How does a protein take hold of a surface where oily side chains lie among charged ones? This site on acylphosphatase poses that problem: its helices and neighboring strands present leucine, isoleucine, valine and alanine alongside glutamate, lysine and arginine. A binder has to cover the nonpolar groups while leaving the charges either water or a polar partner.

The target sequence: MKTLLVRISGKVQGVWYRGWTVETAKGLGLAGWVRNRADGTVEALFHGPEAAVEAMLIACRGGPPSARVDDLRVTPVAAPDQPGFSQKPSL

The starting binder, a nanobody: QWQLVESGGGLVQAGGSLRLSCTASGFPVSRQSVGWYRQTAGNEREWVAFIAPDGLTGYADSVKGRFTISRDNAKNTVYLQMNSLKPEDTAVYYCAALSSDLLQFSWGQGTPVTVSS

Here is the predicted structure of the unmutated complex.
């Protein structure tokens, strides 16, 4: 099991990134969350089997069709408190 | 130094098939997650498929059921089998590998695919 905090930079807000992230993460069986940040980035936490977490990073590098992803910043963190994958309020 | 070279692109009629190859040097494809991406003119690069070291695969909705990713470890090559091709599949196709520390992607130069109607 692996838990990563990911900060996604680029044209990533207002392009369905969060909704797409929820659908994709659920399809991979991941727990965690996604939210917009005030600096224009998307922040996400992904928790699950290492292969599924890596698959999620591969998918996030492309994002939904309208997004432009410039960078992913990845930090290992503690597992989430709750099961499932959800959208959190923007910060 | 990690390098990836795509090949197998070309011109194909709608409904046809093509197999793309992504040959790696500097690392074994068996130990790294590898993805295929595509980019149409004037648009952003889109994720297409992935294969993980343990053999887990996944596909974007737009290609599910038509494209298959696979790996030949002896040839150090990842393949993208593209069937039932549509004009909308016209793009430059890139493969990329995710580094072991998960901080970097290594990209190929791309192979162009044109699907004519």
């Amino acid at each position: 099991m692996k838990t990563l905090l990911v900060r996604i930079s680029g044209k990533v807000q207002g392009v369905w990134y969060r909704g797409w992230t929820v659908e994709t993460a659920k399809g991979l069986g991941l727990a965690g969350w996604v939210r917009n940040r005030a600096d224009g980035t998307v922040e996400a936490l992904f928790h699950g089997p290492e292969a599924a977490v890596e698959a999620m990073l591969i998918a996030c590098r492309g994002g939904p069709p309208s997004a432009r992803v410039d960078d992913l910043r990845v930090t290992p963190v503690a597992a989430p408190d709750q099961p499932g994958f959800s959208q959190k309020p923007s910060l | 130094q990690w390098q990836l070279v795509e090949s197998g692109g070309g011109l194909v009629q709608a409904g046809g098939s093509l197999r793309l190859s992504c040959t790696a040097s500097g690392f074994p494809v068996s130990r790294q997650s590898v993805g295929w991406y595509r980019q149409t003119a004037g648009n952003e690069r889109e994720w297409v498929a992935f294969i993980a070291p343990d053999g887990l695969t996944g596909y974007a909705d737009s290609v599910k059921g038509r494209f298959t990713i696979s790996r030949d470890n002896a040839k150090n090559t990842v393949y993208l089998q593209m069937n039932s091709l549509k004009p909308e599949d016209t793009a430059v196709y890139y493969c990329a590998a995710l580094s072991s520390d998960l901080l970097q992607f290594s990209w190929g130069q791309g192979t162009p695919v044109t699907v004519s109607s």

Residues are numbered sequentially along each chain, not by an antibody scheme, and CDR1, CDR2 and CDR3 are the nanobody's variable loops. All structures and outcomes here come from computation, not laboratory measurement. Each trial makes one mutation in the baseline, the best design so far, and is compared with it.

Trial 1. Is the effect of S33V on predicted affinity enhancing, neutral or detrimental?

Result: Strongly detrimental. Ser33, in CDR1, hydrogen-bonds to the target's Glu54 and rests against its Ile58. With valine, the binder can no longer be placed reliably on the target. A likely reason is that valine has no hydroxyl for the carboxylate and brings a bulkier, branched shape.

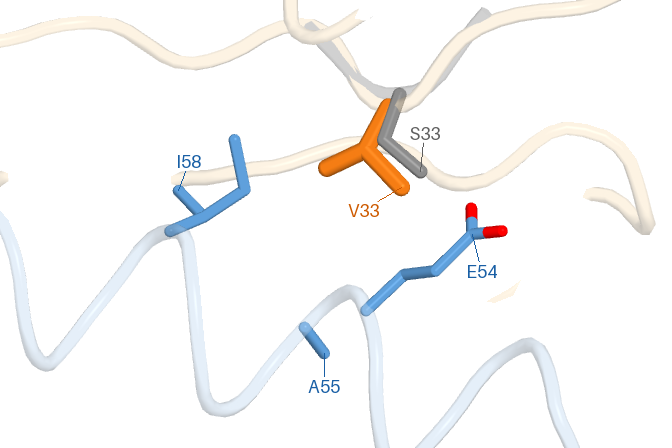
S33V overlaid on the baseline pose, with the old side chain gray, the new one orange, and target residues Glu54, Ala55 and Ile58 blue. In every panel, a dashed line is a polar contact in that particular model; a bond that most other predictions lack is treated as absent in the text.

Trial 2. Which tag fits the prediction for F105Y: better, worse or tie?

Result: Worse, by a wide margin. Phe105, in CDR3, lies against the target's Ile58, Arg61 and Leu72. Tyrosine adds only a hydroxyl, yet no dependable binding arrangement emerges. That polar tip may be hard to accommodate among these side chains.

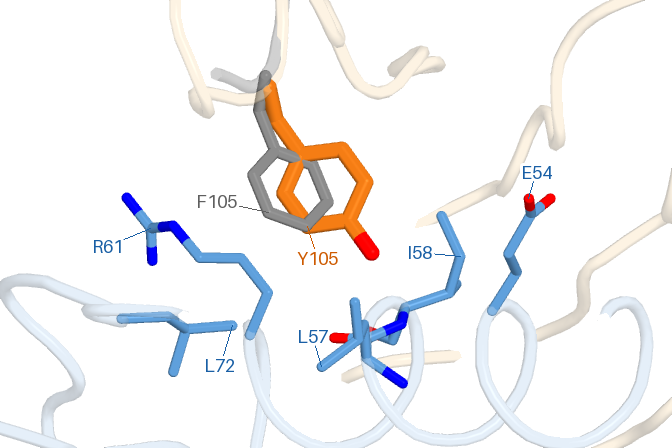
F105Y overlaid on the baseline pose, near target residues Ile58, Arg61 and Leu72.

Trial 3. What is the verdict on G35V: tighter, looser or the same modelled binding?

Result: Much looser. Gly35, in CDR1, only grazes the target's Ile58, and the valine variant has no trustworthy placement. Glycine's lack of a side chain may be what lets the target helix come close.

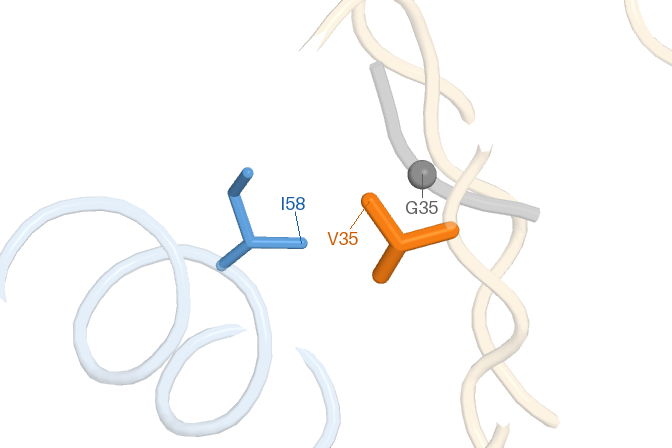
G35V beside the target's Ile58.

Trial 4. Is the V34M version expected to bind better than the baseline?

Result: Yes, it is the better predicted binder, and V34M is carried forward. This CDR1 residue has only marginal contact with the target's Ile58, as valine or as methionine. Elsewhere, the binder's Leu56 eases away from the target's Ala51. These contacts do not explain the gain.

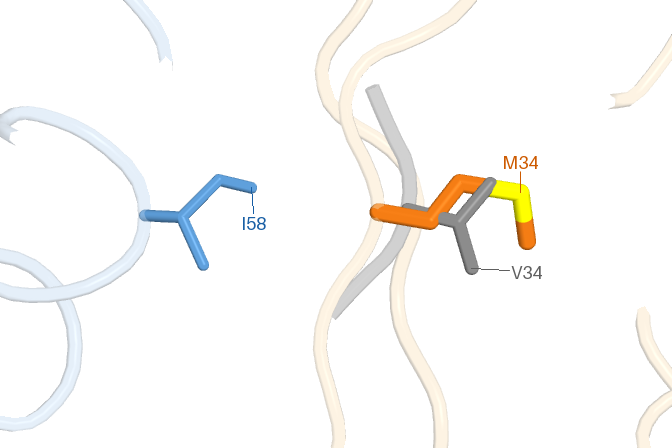
V34M with the target's Ile58.

Trial 5. Where does L103Y land relative to the baseline in the predictions?

Result: Far above it, so L103Y joins V34M in the baseline. Leu103, in CDR3, hardly reaches the target's Val74. Tyrosine settles against Leu4, Leu57 and Val74 of the target and hydrogen-bonds to its Lys2, while the binder's Ser33 gains packing against target Glu54. Tyrosine plausibly suits this spot because its ring covers a nonpolar patch and its hydroxyl tolerates the charged border.

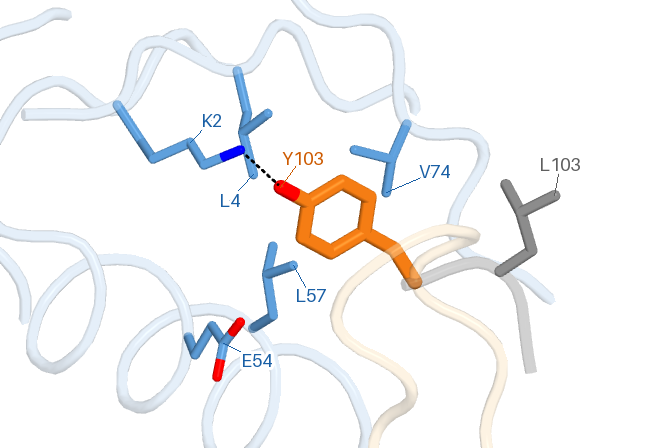
L103Y among target residues Lys2, Leu4, Leu57 and Val74.

Trial 6. Could F50I cost the binder some of its predicted grip?

Result: Yes, the modelled grip loosens sharply. Phe50, in CDR2, spans the target's Leu28, Ala55 and Ile58, whereas isoleucine leaves the complex uncertain. Both side chains are hydrophobic, which suggests that the reach and flat shape of the ring matter.

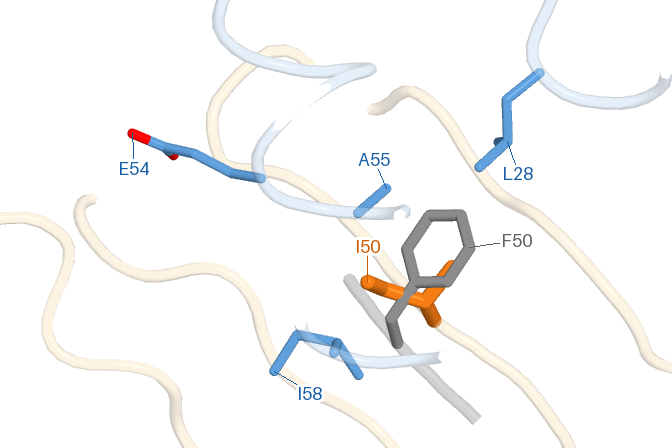
F50I facing target residues Leu28, Ala55 and Ile58.

Trial 7. With Met34 and Tyr103 in the binder, is F105Y enhancing, neutral or detrimental to computed affinity?

Result: Strongly detrimental. This time the variant has a pose to inspect. Tyr105 keeps phenylalanine's contacts with the target's Ile58 and Arg61 and adds a hydrogen bond to the backbone of its Leu57, but loses its Leu72. The binder's Ser33 also loses packing against target Glu54. The new bond apparently cannot repay the lost packing and the cost of taking a hydroxyl out of water.

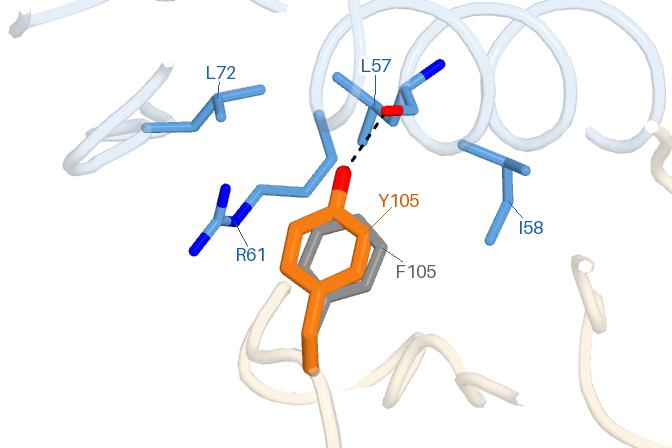
F105Y with target residues Leu57, Ile58, Arg61 and Leu72.

Trial 8. Would you tag the prediction for Y103V as better, worse or a tie?

Result: Worse. Valine gives up tyrosine's hydrogen bond to the target's Lys2 and its packing with Leu4, Leu57 and Val74, and merely brushes target Leu72. The binder's Leu102 picks up target Glu54 and Leu57, and its Ser33 shifts its packing from target Glu54 to Ile58. These adjustments seem unable to replace the ring's reach.

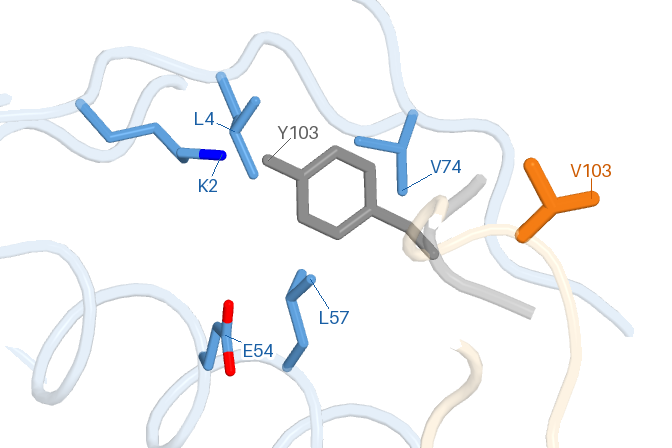
Y103V near target residues Lys2, Leu4, Leu57 and Val74.

Trial 9. Does A52W give tighter, looser or the same predicted binding?

Result: Much looser. The binder's Ala52, in CDR2, just skims the target's Ala51. With tryptophan, no convincing complex is predicted, probably because the double ring needs more room than there is beside the helix.

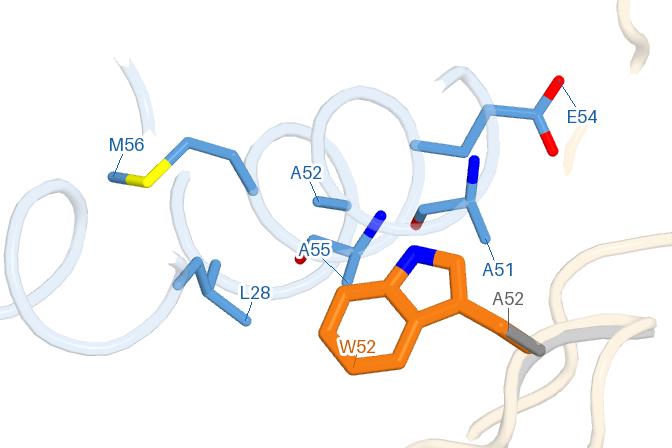
The binder's A52W overlaid on the baseline pose, near target residues Leu28, Ala51, Ala52 and Ala55.

Trial 10. Is the S100I version a better predicted binder than the baseline?

Result: No, it is predicted to be far poorer. Ser100, in CDR3, sits at the fringe of the target's Glu50 and Glu54, and isoleucine presses against both. More contact need not help: a hydrocarbon likely screens these carboxylates from water while offering no hydrogen bond in return.

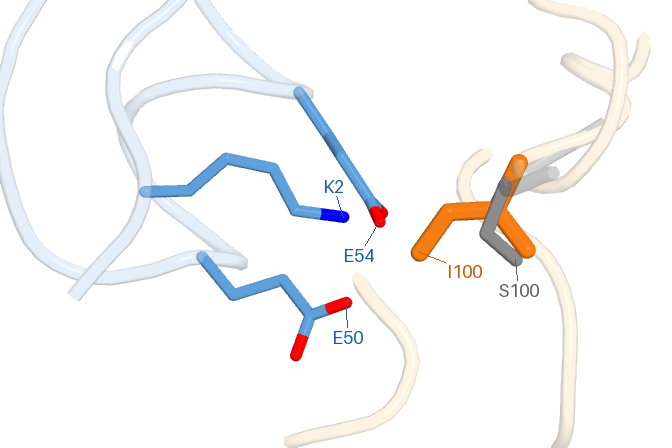
S100I with target residues Lys2, Glu50 and Glu54.

Trial 11. Where is F105L computed to land relative to the baseline?

Result: Far below it. Leucine retains the target's Arg61 but loses Ile58 and Leu72, both of which phenylalanine reaches. A new hydrogen bond from the binder's Ser100 to target Glu54 does not rescue it. Taken with the tyrosine trials, this suggests that the position needs a ring that is wholly nonpolar.

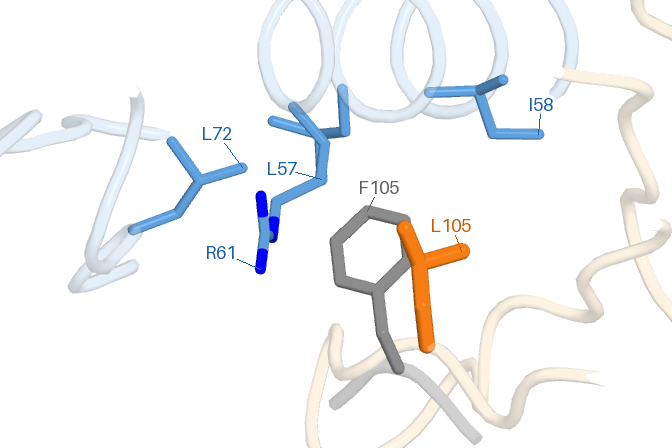
F105L beside target residues Leu57, Ile58, Arg61 and Leu72.

Trial 12. Could G35L cost the binder some of its modelled hold?

Result: Yes, the predicted hold weakens greatly. Glycine's faint contact with the target's Ile58 gives way to an unreliable pose. Leucine branches farther from the backbone than valine does, but it seems to crowd this spot all the same.

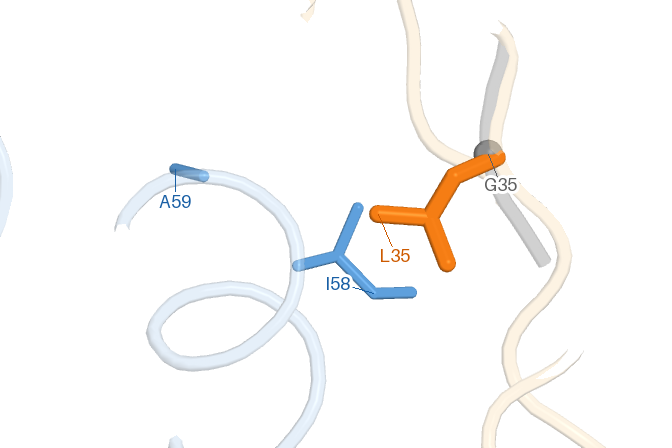
G35L overlaid on the baseline pose, with target residues Ile58 and Ala59.

Trial 13. How would you classify the predicted effect of L98F: enhancing, neutral or detrimental?

Result: Strongly detrimental. Leu98, in CDR3, fits against the target's Glu54, Leu57 and Ile58, and phenylalanine loses Ile58. The binder's Tyr103 also trades target Leu57 for Pro76, while its Ser100 gains a hydrogen bond to target Glu54. The larger ring may push the loop out of a snug arrangement.

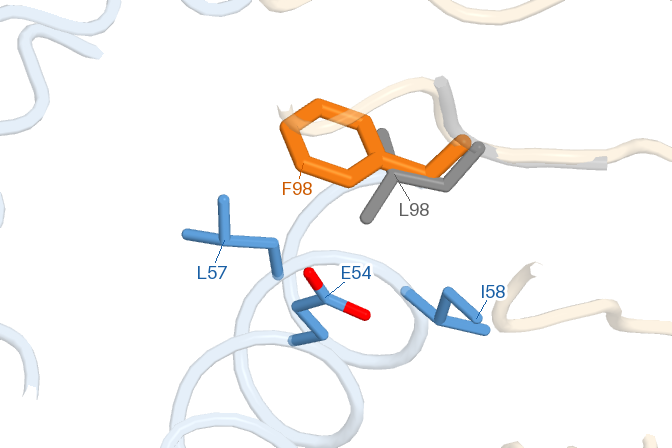
L98F against target residues Glu54, Leu57 and Ile58.

Trial 14. Better, worse or tie: how does F50W fare in the prediction?

Result: Far worse. Where phenylalanine covers the target's Leu28, Ala55 and Ile58, tryptophan yields no credible placement. Since the smaller isoleucine also fares badly, this patch appears to select for size and shape.

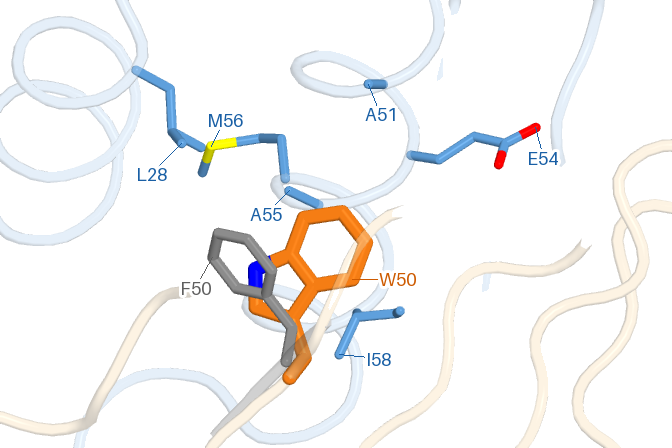
F50W overlaid on the baseline pose, near target residues Leu28, Ala55 and Ile58.

Trial 15. What is your verdict on G35S: tighter, looser or the same computed binding?

Result: Much looser. Replacing the glycine at the edge of the target's Ile58 again leaves the binder's position in doubt. Small, polar serine fares like valine and leucine, so either there is little room for any side chain or the backbone depends on glycine's flexibility.

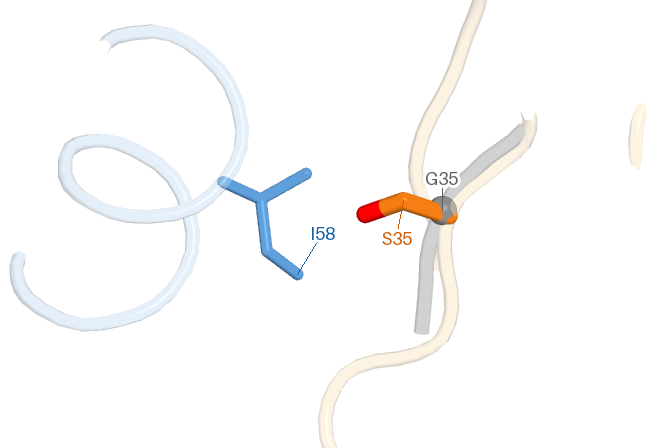
G35S overlaid on the baseline pose, beside the target's Ile58.

Trial 16. Should we expect the A52T version to bind better than the baseline?

Result: Yes, it is predicted to bind better, and A52T is carried forward. Threonine turns alanine's glancing contact with the target's Ala51 into proper packing. A modest increase in size seems to fill a gap that tryptophan overfills.

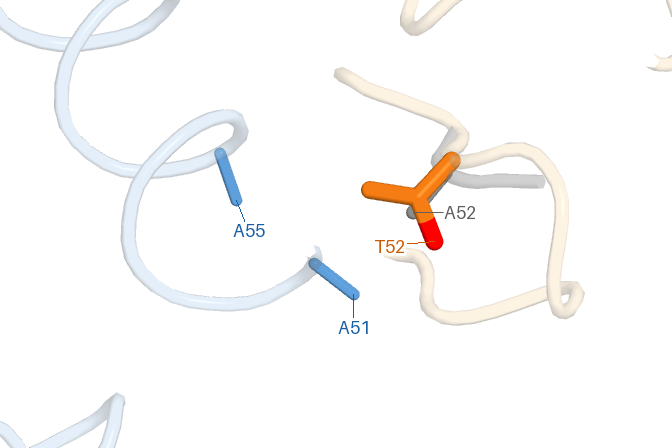
The binder's A52T with target residues Ala51 and Ala55.

Trial 17. Where does the prediction put L56M relative to the baseline?

Result: About on par, so the baseline keeps leucine. The binder's Leu56, in CDR2, lightly touches the target's Leu28, Ala51, Ala52 and Ala55. Methionine sits more firmly on the target's Ala51 and Ala52, but the cost of ordering its flexible chain may cancel that benefit.

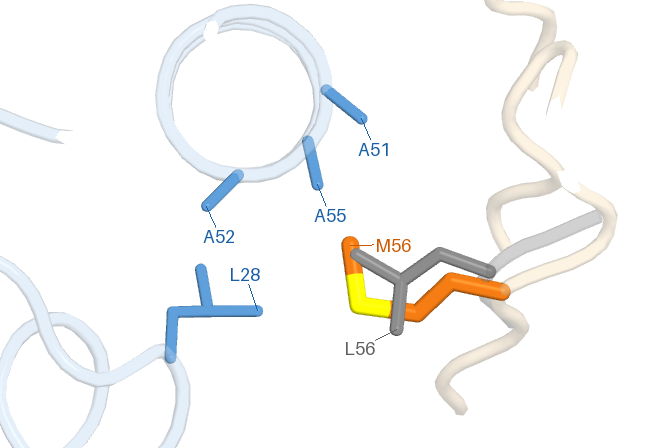
The binder's L56M near target residues Leu28, Ala51, Ala52 and Ala55.

The best design overall carries V34M, L103Y and A52T. It ranks far above the start, and its interface is predicted with confidence.

Its sequence: QWQLVESGGGLVQAGGSLRLSCTASGFPVSRQSMGWYRQTAGNEREWVAFITPDGLTGYADSVKGRFTISRDNAKNTVYLQMNSLKPEDTAVYYCAALSSDLYQFSWGQGTPVTVSS

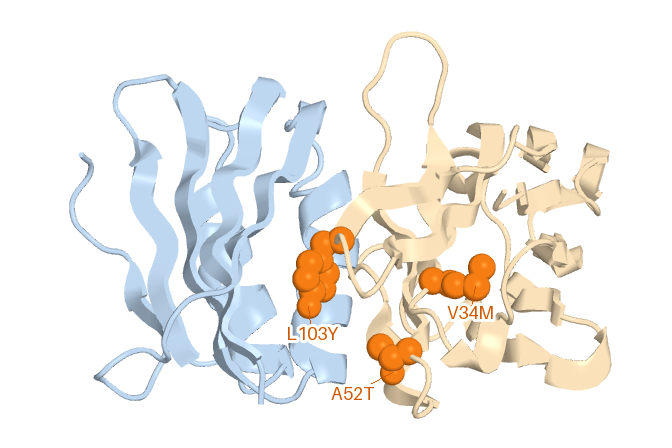
The whole final complex, with the target pale blue, the binder pale orange, and the side chains changed by V34M, A52T and L103Y as orange spheres.

What, then, does this target want? The predictions favor a closely fitted nonpolar surface around its Ile58, supplied by the binder's Phe50, Leu98 and Phe105. The framework residues Tyr37 and Trp47 also meet that isoleucine, Tyr37 with a hydrogen bond to its backbone, while binder Trp107 meets target Arg61 and binder Glu44 meets target Ala67 and Arg68. No trial tests these framework positions.

Around this center, the predictions favor tyrosine at binder position 103, covering the target's Leu4, Leu57 and Val74. Its hydrogen bond to target Lys2 is absent from the final model, so the packing looks like the steadier feature. They also favor Ser33 as a polar partner for target Glu54, a compact Thr52 against target Ala51, and Met34, for reasons the contacts leave open.

The predictions argue against replacing the binder's Gly35, putting hydrophobic side chains at 33 or 100 beside the target's glutamates, or adding large rings at 52 or 98. At 50 and 105, they prefer phenylalanine to both the aliphatic and the aromatic substitutes tried.